# Substitutions in a minibinder against the nitrite reductase small subunit

The target was the nitrite reductase (NAD(P)H) small subunit.

Target sequence: MLEDVCSLEELAEGRPTVVKLKGREIAIIRWRDEVHAVRNICPHQTQSFSCANVRPNFTAGHVGGLAVDVADPVMVCPVHTWSFHLKTGRCTVDESLRIRRYETVVQDGRLLIDVSS

Starting binder sequence: SRERVIKAFKEAKKLLEEAERRGIKFNEKKVRVFREIGKKLEKNELKEEEFEDVEQFLNEMINALRRKLQ

The predicted pose of the binder on its target:
């Protein structure tokens, strides 16, 4: 069920790479020591994530102050700027919206994706 | 750069003020983050490694406000 997709060297840090795998478009994001794979369609407007920005999530702390969380990357829809946690797929402003995530495995410098996950 | 962050902040502030004048609501969590960015800029406390990410957030806010003000 794991499908061999590409080498890790083909993935730019913090920028979506779109591939087609088993009839599905998948956006792949390399972020620090992680690789995330999501369905390449924004649930809000059916927009591709190919031009999406990826950045740390920003919050105003519960006691005030700016929190920038590099361990919580979000992907921002290029059309309406809604953002989605890459680790969970959930939208930051509307928890009823999710992007489909797929399991990833790195083996021998290759990225493998389980499209059935 | 710091200069681009300040420019983006001023533009976002202008657009947010215009939205308020028209009674157009904007995401409250993003407004709170925007105000904390402003406090850091005023105190010169924004770190150099934060400039690029902050600029991206501000540009996202600018784009979202412009769509609401169309």
């Amino acid at each position: 069920m794991l499908e061999d997709v590409c080498s890790l060297e083909e993935l730019a840090e913090g920028r979506p790479t779109v591939v087609k795998l088993k009839g599905r478009e998948i956006a792949i994001i390399r972020w620090r020591d992680e690789v995330h794979a999501v369905r390449n369609i924004c649930p809000h407007q059916t927009q591709s994530f190919s031009c999406a920005n990826v950045r740390p999530n920003f919050t105003a702390g519960h006691v005030g102050g700016l929190a920038v969380d590099v361990a919580d990357p979000v992907m921002v829809c290029p059309v309406h700027t809604w953002s989605f946690h890459l680790k969970t797929g959930r939208c930051t402003v509307d928890e009823s919206l999710r992007i489909r995530r797929y399991e990833t495995v790195v083996q021998d410098g290759r990225l493998l994706i389980d499209v059935s996950s | 750069s710091r200069e681009r962050v300040i420019k983006a902040f001023k533009e976002a502030k202008k657009l947010l003020e215009e939205a308020e004048r028209r009674g157009i609501k904007f995401n409250e969590k993003k407004v709170r983050v925007f105000r904390e960015i402003g406090k850091k800029l005023e105190k010169n406390e924004l770190k150099e490694e934060e400039f690029e990410d902050v600029e991206q957030f501000l540009n996202e806010m600018i784009n979202a406000l412009r769509r609401k003000l169309q």

All structures and effects on binding described here were computed predictions, plausible estimates rather than measurements.

## Design 1: R67E

With R67E, the binder was predicted to grip the target more loosely than the starting design, which remained the running best. Binder R67, in helix 3, had rested against target V79 and hydrogen-bonded to its backbone, whereas glutamate only grazed V79. A carboxylate cannot donate a hydrogen bond as arginine does, which probably explained the loss.

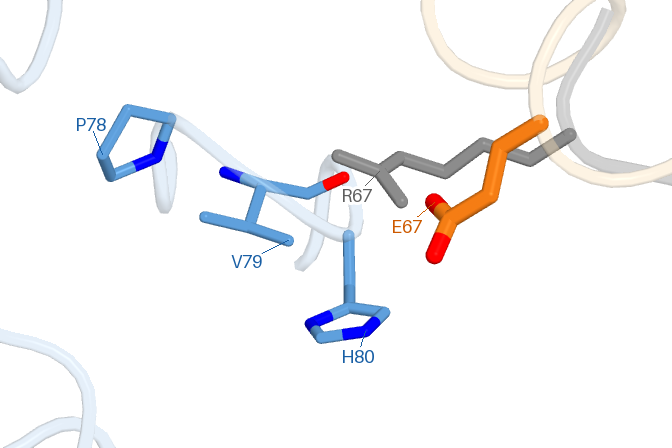
R67E beside target P78, V79 and H80, with the old side chain gray, the new one orange and target residues blue. The close-ups each come from a single predicted structure, whose polar contacts are dashed; only those that persist from model to model count as bonds in the text.

## Design 2: D53M

Predicted binding strength for the D53M variant was lower than for the running best. Binder D53, in helix 3, had lain against target P56 and F58. Methionine might seem suited to such nonpolar neighbors, but the variant could not be placed reliably on the target and was dropped.

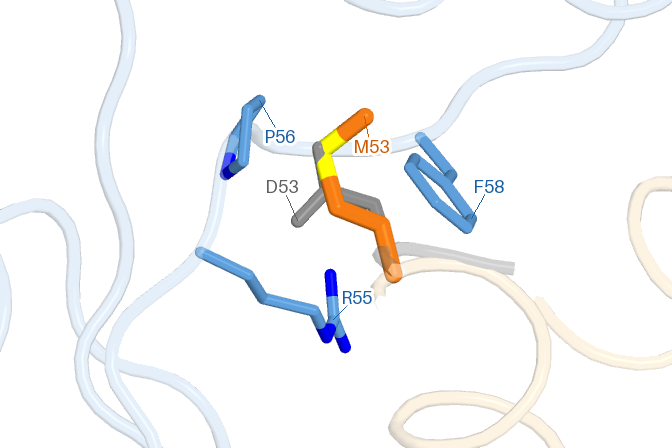
D53M with target R55, P56 and F58.

## Design 3: D53N

D53N rendered the binder less potent than the running best in the prediction. Asparagine nearly preserves the shape that had fitted against target P56 and F58, yet the binding mode again became uncertain. Both replacements removed a negative charge near target R55, so electrostatic attraction may have mattered, although no salt bridge had been modelled there. Aspartate was retained.

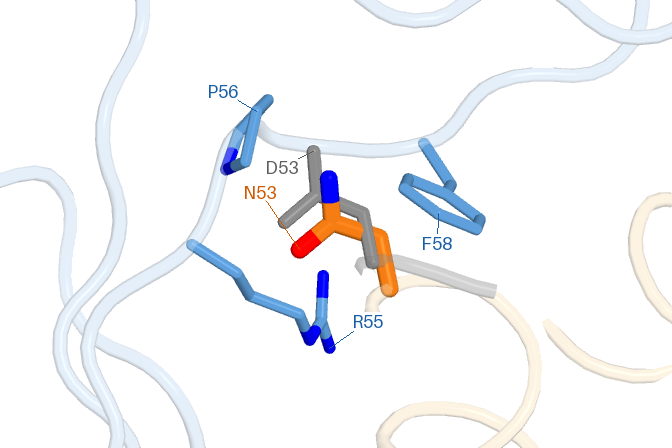
Binder substitution D53N near target R55, P56 and F58.

## Design 4: R32M + D53M + Q56W

The computed verdict on R32M + D53M + Q56W was strongly detrimental. Binder R32, in helix 2, had only brushed target A60, and binder Q56, in helix 3, had skimmed target N53, V54 and R55. No dependable complex emerged. D53M had been unfavorable alone, and the effects of losing the arginine and adding a bulky tryptophan could not be separated.

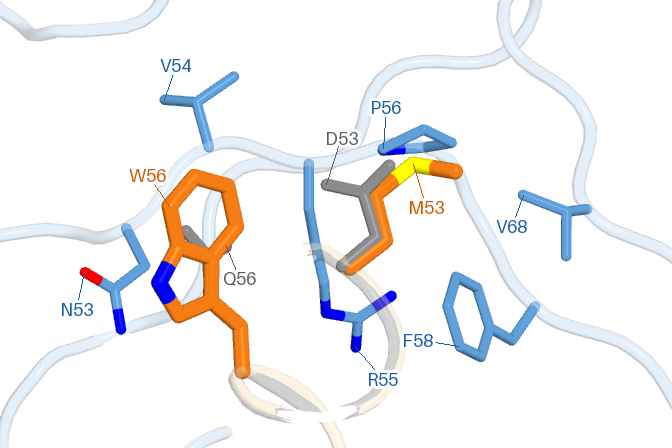
Q56W and D53M overlaid on the earlier design's pose, with target N53, R55, P56 and F58.

## Design 5: E36R + A64D + R67L

Once E36R + A64D + R67L was introduced, the expected grip was looser than that of the running best. Binder E36, in helix 2, had touched target G65 and L66, and binder A64, in helix 3, had sat against target T81. Binder E36 and R67 had also hydrogen-bonded to the target backbone at G65 and V79, respectively. Disturbing those bonds or placing a charge beside T81 could have hurt, but the variant's placement was too uncertain to tell.

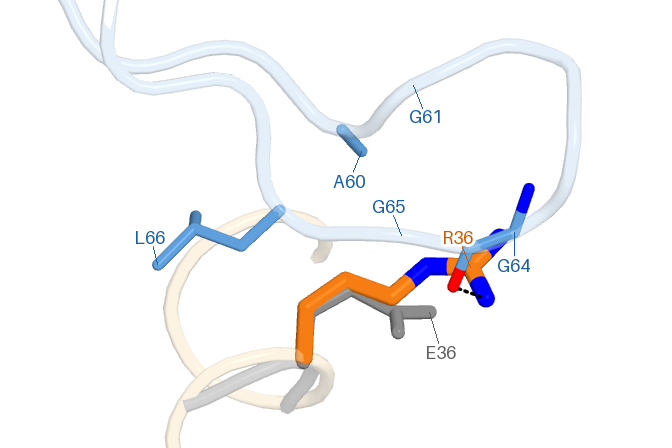
E36R with target A60, G61, G64, G65 and L66.

## Design 6: N27G + F57L + E60K

Modelled binding for N27G + F57L + E60K was far weaker than for the running best. Binder N27, in a loop, had scarcely reached target V93. In helix 3, binder F57 had leaned on target F58, while binder E60 had contacted target V76 and T81 and formed a salt bridge with target R55. Lysine would turn that attraction into repulsion, and leucine would remove an aromatic pairing. Either could have contributed, and no trustworthy arrangement was found for the variant.

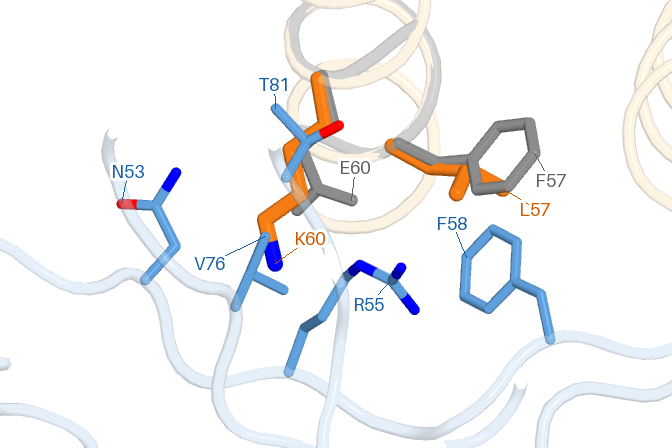
E60K and F57L laid onto the earlier design's pose, with target R55, F58, V76 and T81.

## Design 7: R32Y + E36P + K40E

R32Y + E36P + K40E was predicted to make the binder much less potent than the running best. All three sites lay in helix 2, where R32 had been at the edge of target A60, and E36 and K40 had both met target L66. The variant had no well-defined position on the target. Proline lacks the backbone NH that a helix uses for hydrogen bonding, making it a plausible but unisolated cause.

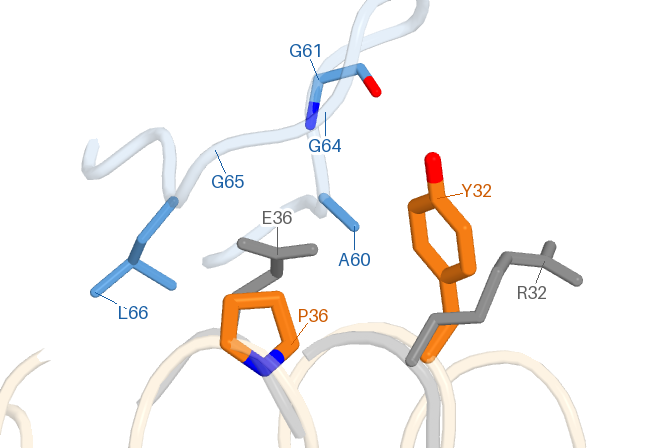
E36P and R32Y superimposed on the earlier design's pose, with target A60, G65 and L66.

## Design 8: K29M + R32I + E36P

The prediction judged K29M + R32I + E36P detrimental. Binder K29 and R32 had made only glancing contact with target T92 and A60, respectively, whereas binder E36 had engaged target G65 and L66. The docking was again unresolved. Both designs containing E36P lost ground, consistent with a disturbed helix 2, though the contacts did not explain why this one lost less.

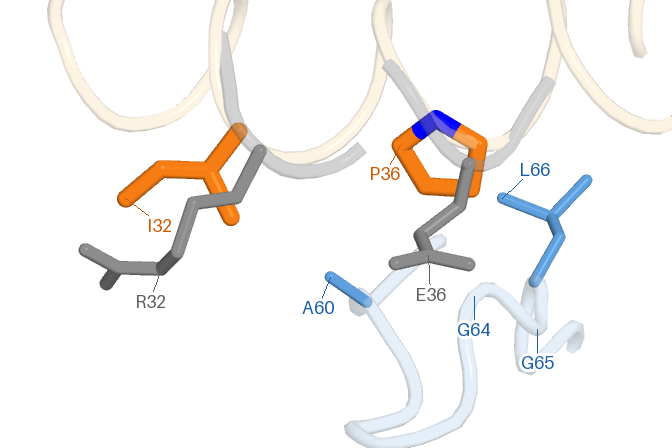
E36P and R32I with target A60, G64, G65 and L66.

## Design 9: V54A

With V54A, the binder was expected to hold the target far more loosely than the running best did. Binder V54, in helix 3, had pressed against target F58, and the alanine variant could not be positioned with confidence. Such a large penalty for removing two methyl groups suggested that nonpolar bulk was needed beside the F58 ring.

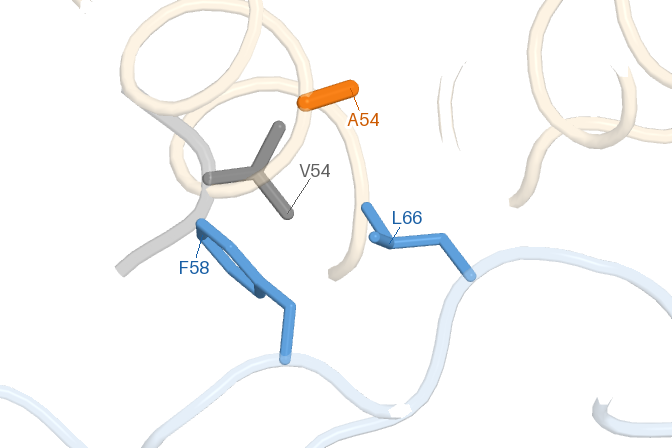
Binder substitution V54A with target F58 and L66.

## Design 10: E60Y

Computed binding strength for E60Y fell far below that of the running best. Binder E60 had paired with the positive charge of target R55 while fitting against target V76 and T81. Tyrosine, larger and neutral, cannot make that salt bridge, and it gave no reliable complex. Together with the design containing E60K, this pointed to a preference for an acidic side chain.

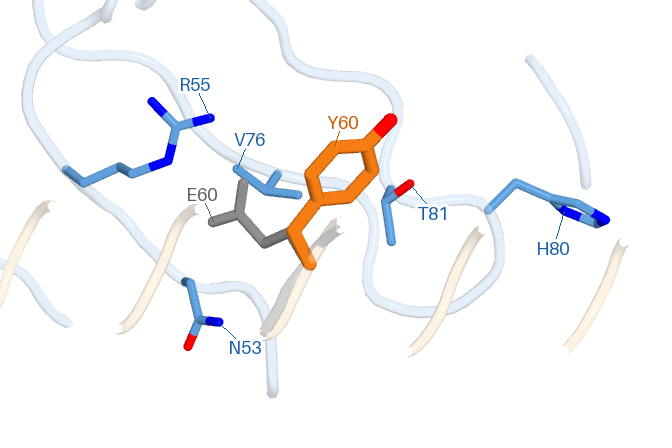
E60Y overlaid on the earlier design's pose, with target R55, V76, H80 and T81.

## Design 11: V31I

V31I left the binder about as potent as the running best in the prediction. Neither valine nor isoleucine at this helix 2 position made lasting contact with the target, which probably explained the tolerance. Binder E60 lost its contact with target T81 at no evident cost. The substitution was not kept.

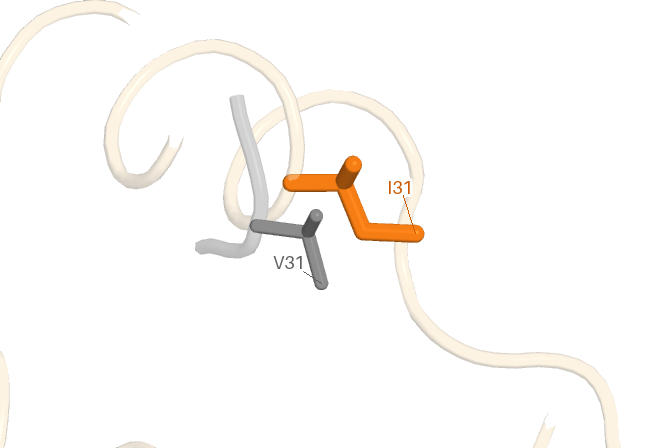
V31I, with no target residue close enough to be drawn.

## Design 12: R32E + E36K + A64G

The modelled effect of R32E + E36K + A64G was severely detrimental. It reversed two helix 2 charges facing target A60, G65 and L66, and removed the binder methyl group that had touched target T81. Glycine also tends to destabilize helices. Without a credible placement, no single substitution could be blamed, and the starting design was still the running best.

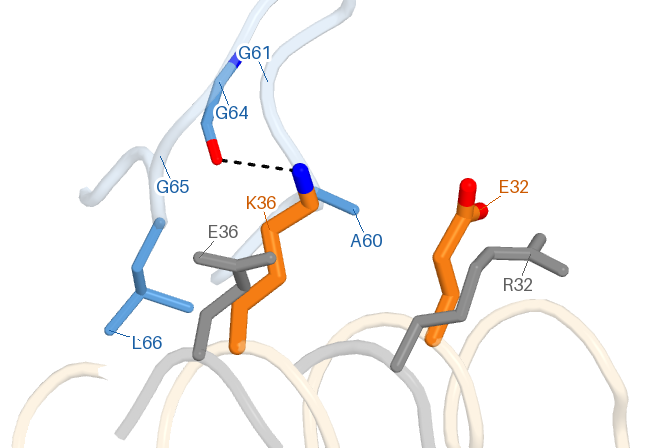
E36K and R32E with target A60, G65 and L66.

## Design 13: E50Y

Once E50Y was made, the binder was predicted to grip the target more tightly than the running best did. Binder E50, in helix 3, had hardly reached target V68, whereas tyrosine settled against it. An aromatic ring offers a valine more nonpolar surface than a carboxylate does, the likely source of the gain. This design became the running best.

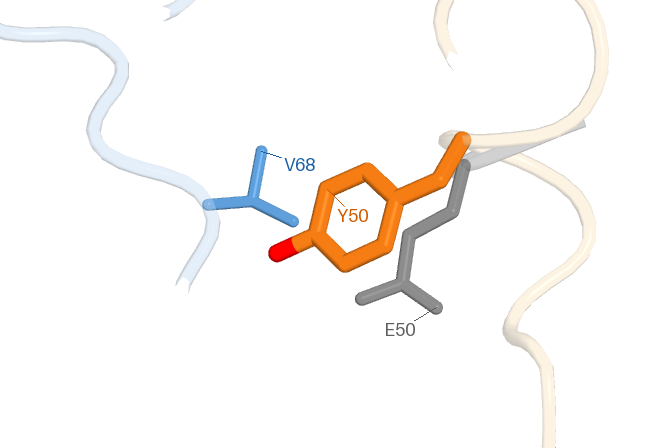
E50Y with target V68.

## Design 14: E36F

Predicted binding for E36F was much weaker than for the running best. Like glutamate, phenylalanine contacted target G65 and L66. It also reached target A60, against which binder R32 now rested too. These added contacts did not explain the decline, and they showed that a larger contact surface need not be a better one. E36 was retained.

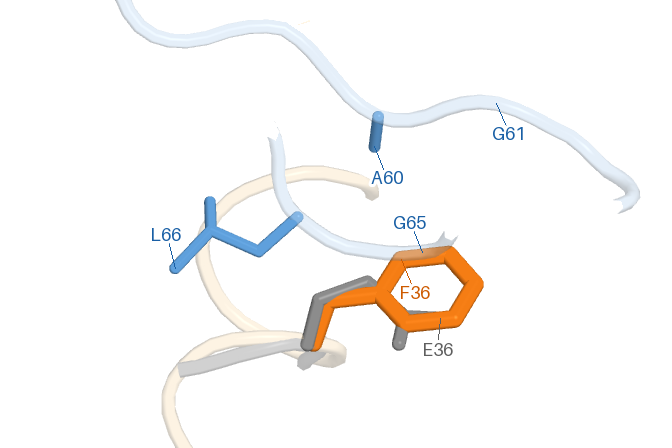
E36F with target A60, G61, G65 and L66.

## Design 15: I37M

I37M was computed to make the binder more potent than the running best. In that design, binder I37 of helix 2 had touched only target L66, whereas methionine spanned both L66 and F58. Its longer, flexible chain probably fitted this nonpolar patch better. Elsewhere, binder D53 gained contact with target R55, and binder K30 lost its hydrogen bond to the backbone of target T81. I37M was carried forward with E50Y.

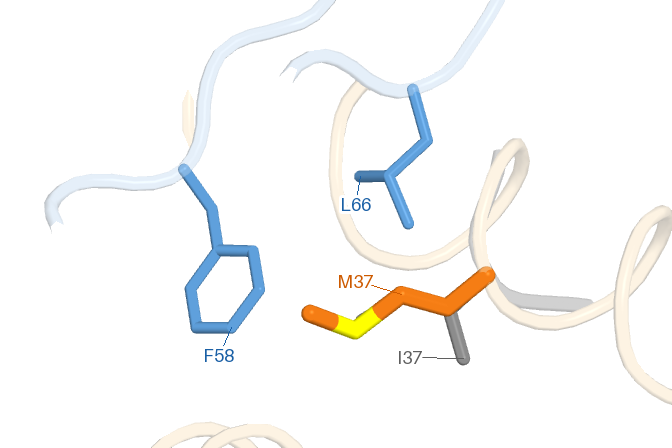
I37M with target F58 and L66.

## Design 16: V54I + Q56L + N59L

The predicted verdict on V54I + Q56L + N59L was strongly beneficial, and all three helix 3 substitutions joined the running best. Binder I54 kept valine's contact with target F58 while adding bulk. Binder Q56 had rested on target N53, and leucine extended this to target R55 and V76. Binder L59 lightly touched target T81, where asparagine had made no stable contact. Broader nonpolar packing was a reasonable explanation, but none of the three was tested alone.

Other contacts shifted as well. Binder K29 gained a salt bridge with target E95, and binder E60 exchanged its contact with target T81 for a hydrogen bond to target S83. The gain came even though binder K30 approached the like charge of target R55, and binder R67 lost both its backbone hydrogen bond at target V79 and its packing against target H80.

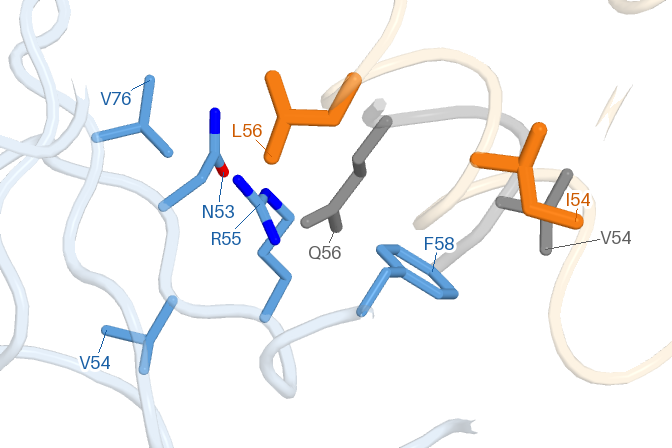
Binder substitutions Q56L and V54I with target N53, R55, F58 and V76.

## Design 17: M37E + E60L + R67K

With M37E + E60L + R67K, the modelled grip was far looser than that of the running best. M37E put a charge where the binder had met nonpolar target F58 and L66. E60L removed the carboxylate that had bonded to target R55 and S83. R67K shortened a side chain that had lain against target W82 and hydrogen-bonded to the backbone of target H80. Any of these could have hurt, and the variant, which lacked a convincing bound arrangement, was discarded.

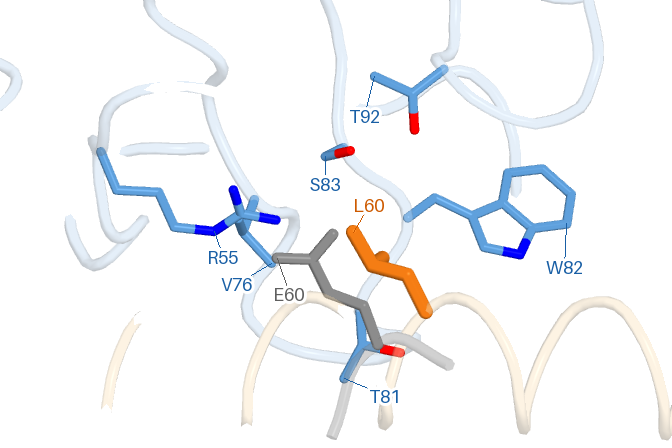
E60L with target R55, V76, T81, W82 and S83.

## Design 18: K7R + K14R + M37I

Expected binding strength for K7R + K14R + M37I was far lower than for the running best. Binder positions 7 and 14, in helix 1, made no persistent target contact with either lysine or arginine. Restoring binder I37 kept the contact with target L66 but gave up target F58. Binder K29 also lost its salt bridge with target E95, and binder K30 and K40 lost their contacts with target V93 and L66, respectively. The reversion was the likeliest cause given design 15, although the helix 1 substitutions could not be excluded.

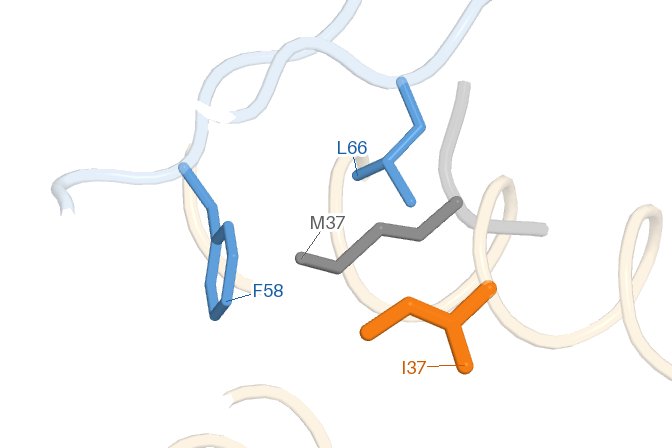
M37I with target F58 and L66.

## The best design and what the target favors

Design 16 was the best overall. It carried I37M + E50Y + V54I + Q56L + N59L and was predicted to bind far better than the starting design.

Final binder sequence: SRERVIKAFKEAKKLLEEAERRGIKFNEKKVRVFREMGKKLEKNELKEEYFEDIELFLLEMINALRRKLQ

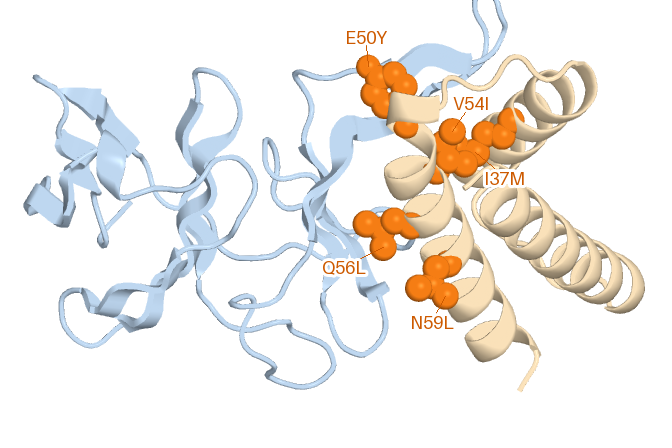
The whole final complex, with the target pale blue, the binder pale orange and side chains that differ from the start as orange spheres.

The predictions favored nonpolar coverage of target F58, L66 and V68 by binder helices 2 and 3. Binder V33, M37, I54 and F57 gathered around F58, with methionine preferred to isoleucine at position 37 and a branched side chain preferred to alanine at 54. Tyrosine at binder position 50 extended the coverage to V68. Leucine at 56, favored as part of a group, covered target N53, R55 and V76.

Beside this patch, the predictions favored keeping specific charged residues: binder E60 for target R55 and S83, binder D53 near R55, binder R67 as a hydrogen-bond donor to the target backbone around V79 and H80, and binder E36 beside target G65 and L66. The best design also paired binder K29 with target E95.

The substitutions to avoid, according to the predictions, were those that neutralized binder position 53 or 60, shrank 54, reversed the charge at 67 or put phenylalanine at 36. Proline or glycine in the contacting helices and a charge at 37 also appeared unfavorable, though they were tested only alongside other substitutions.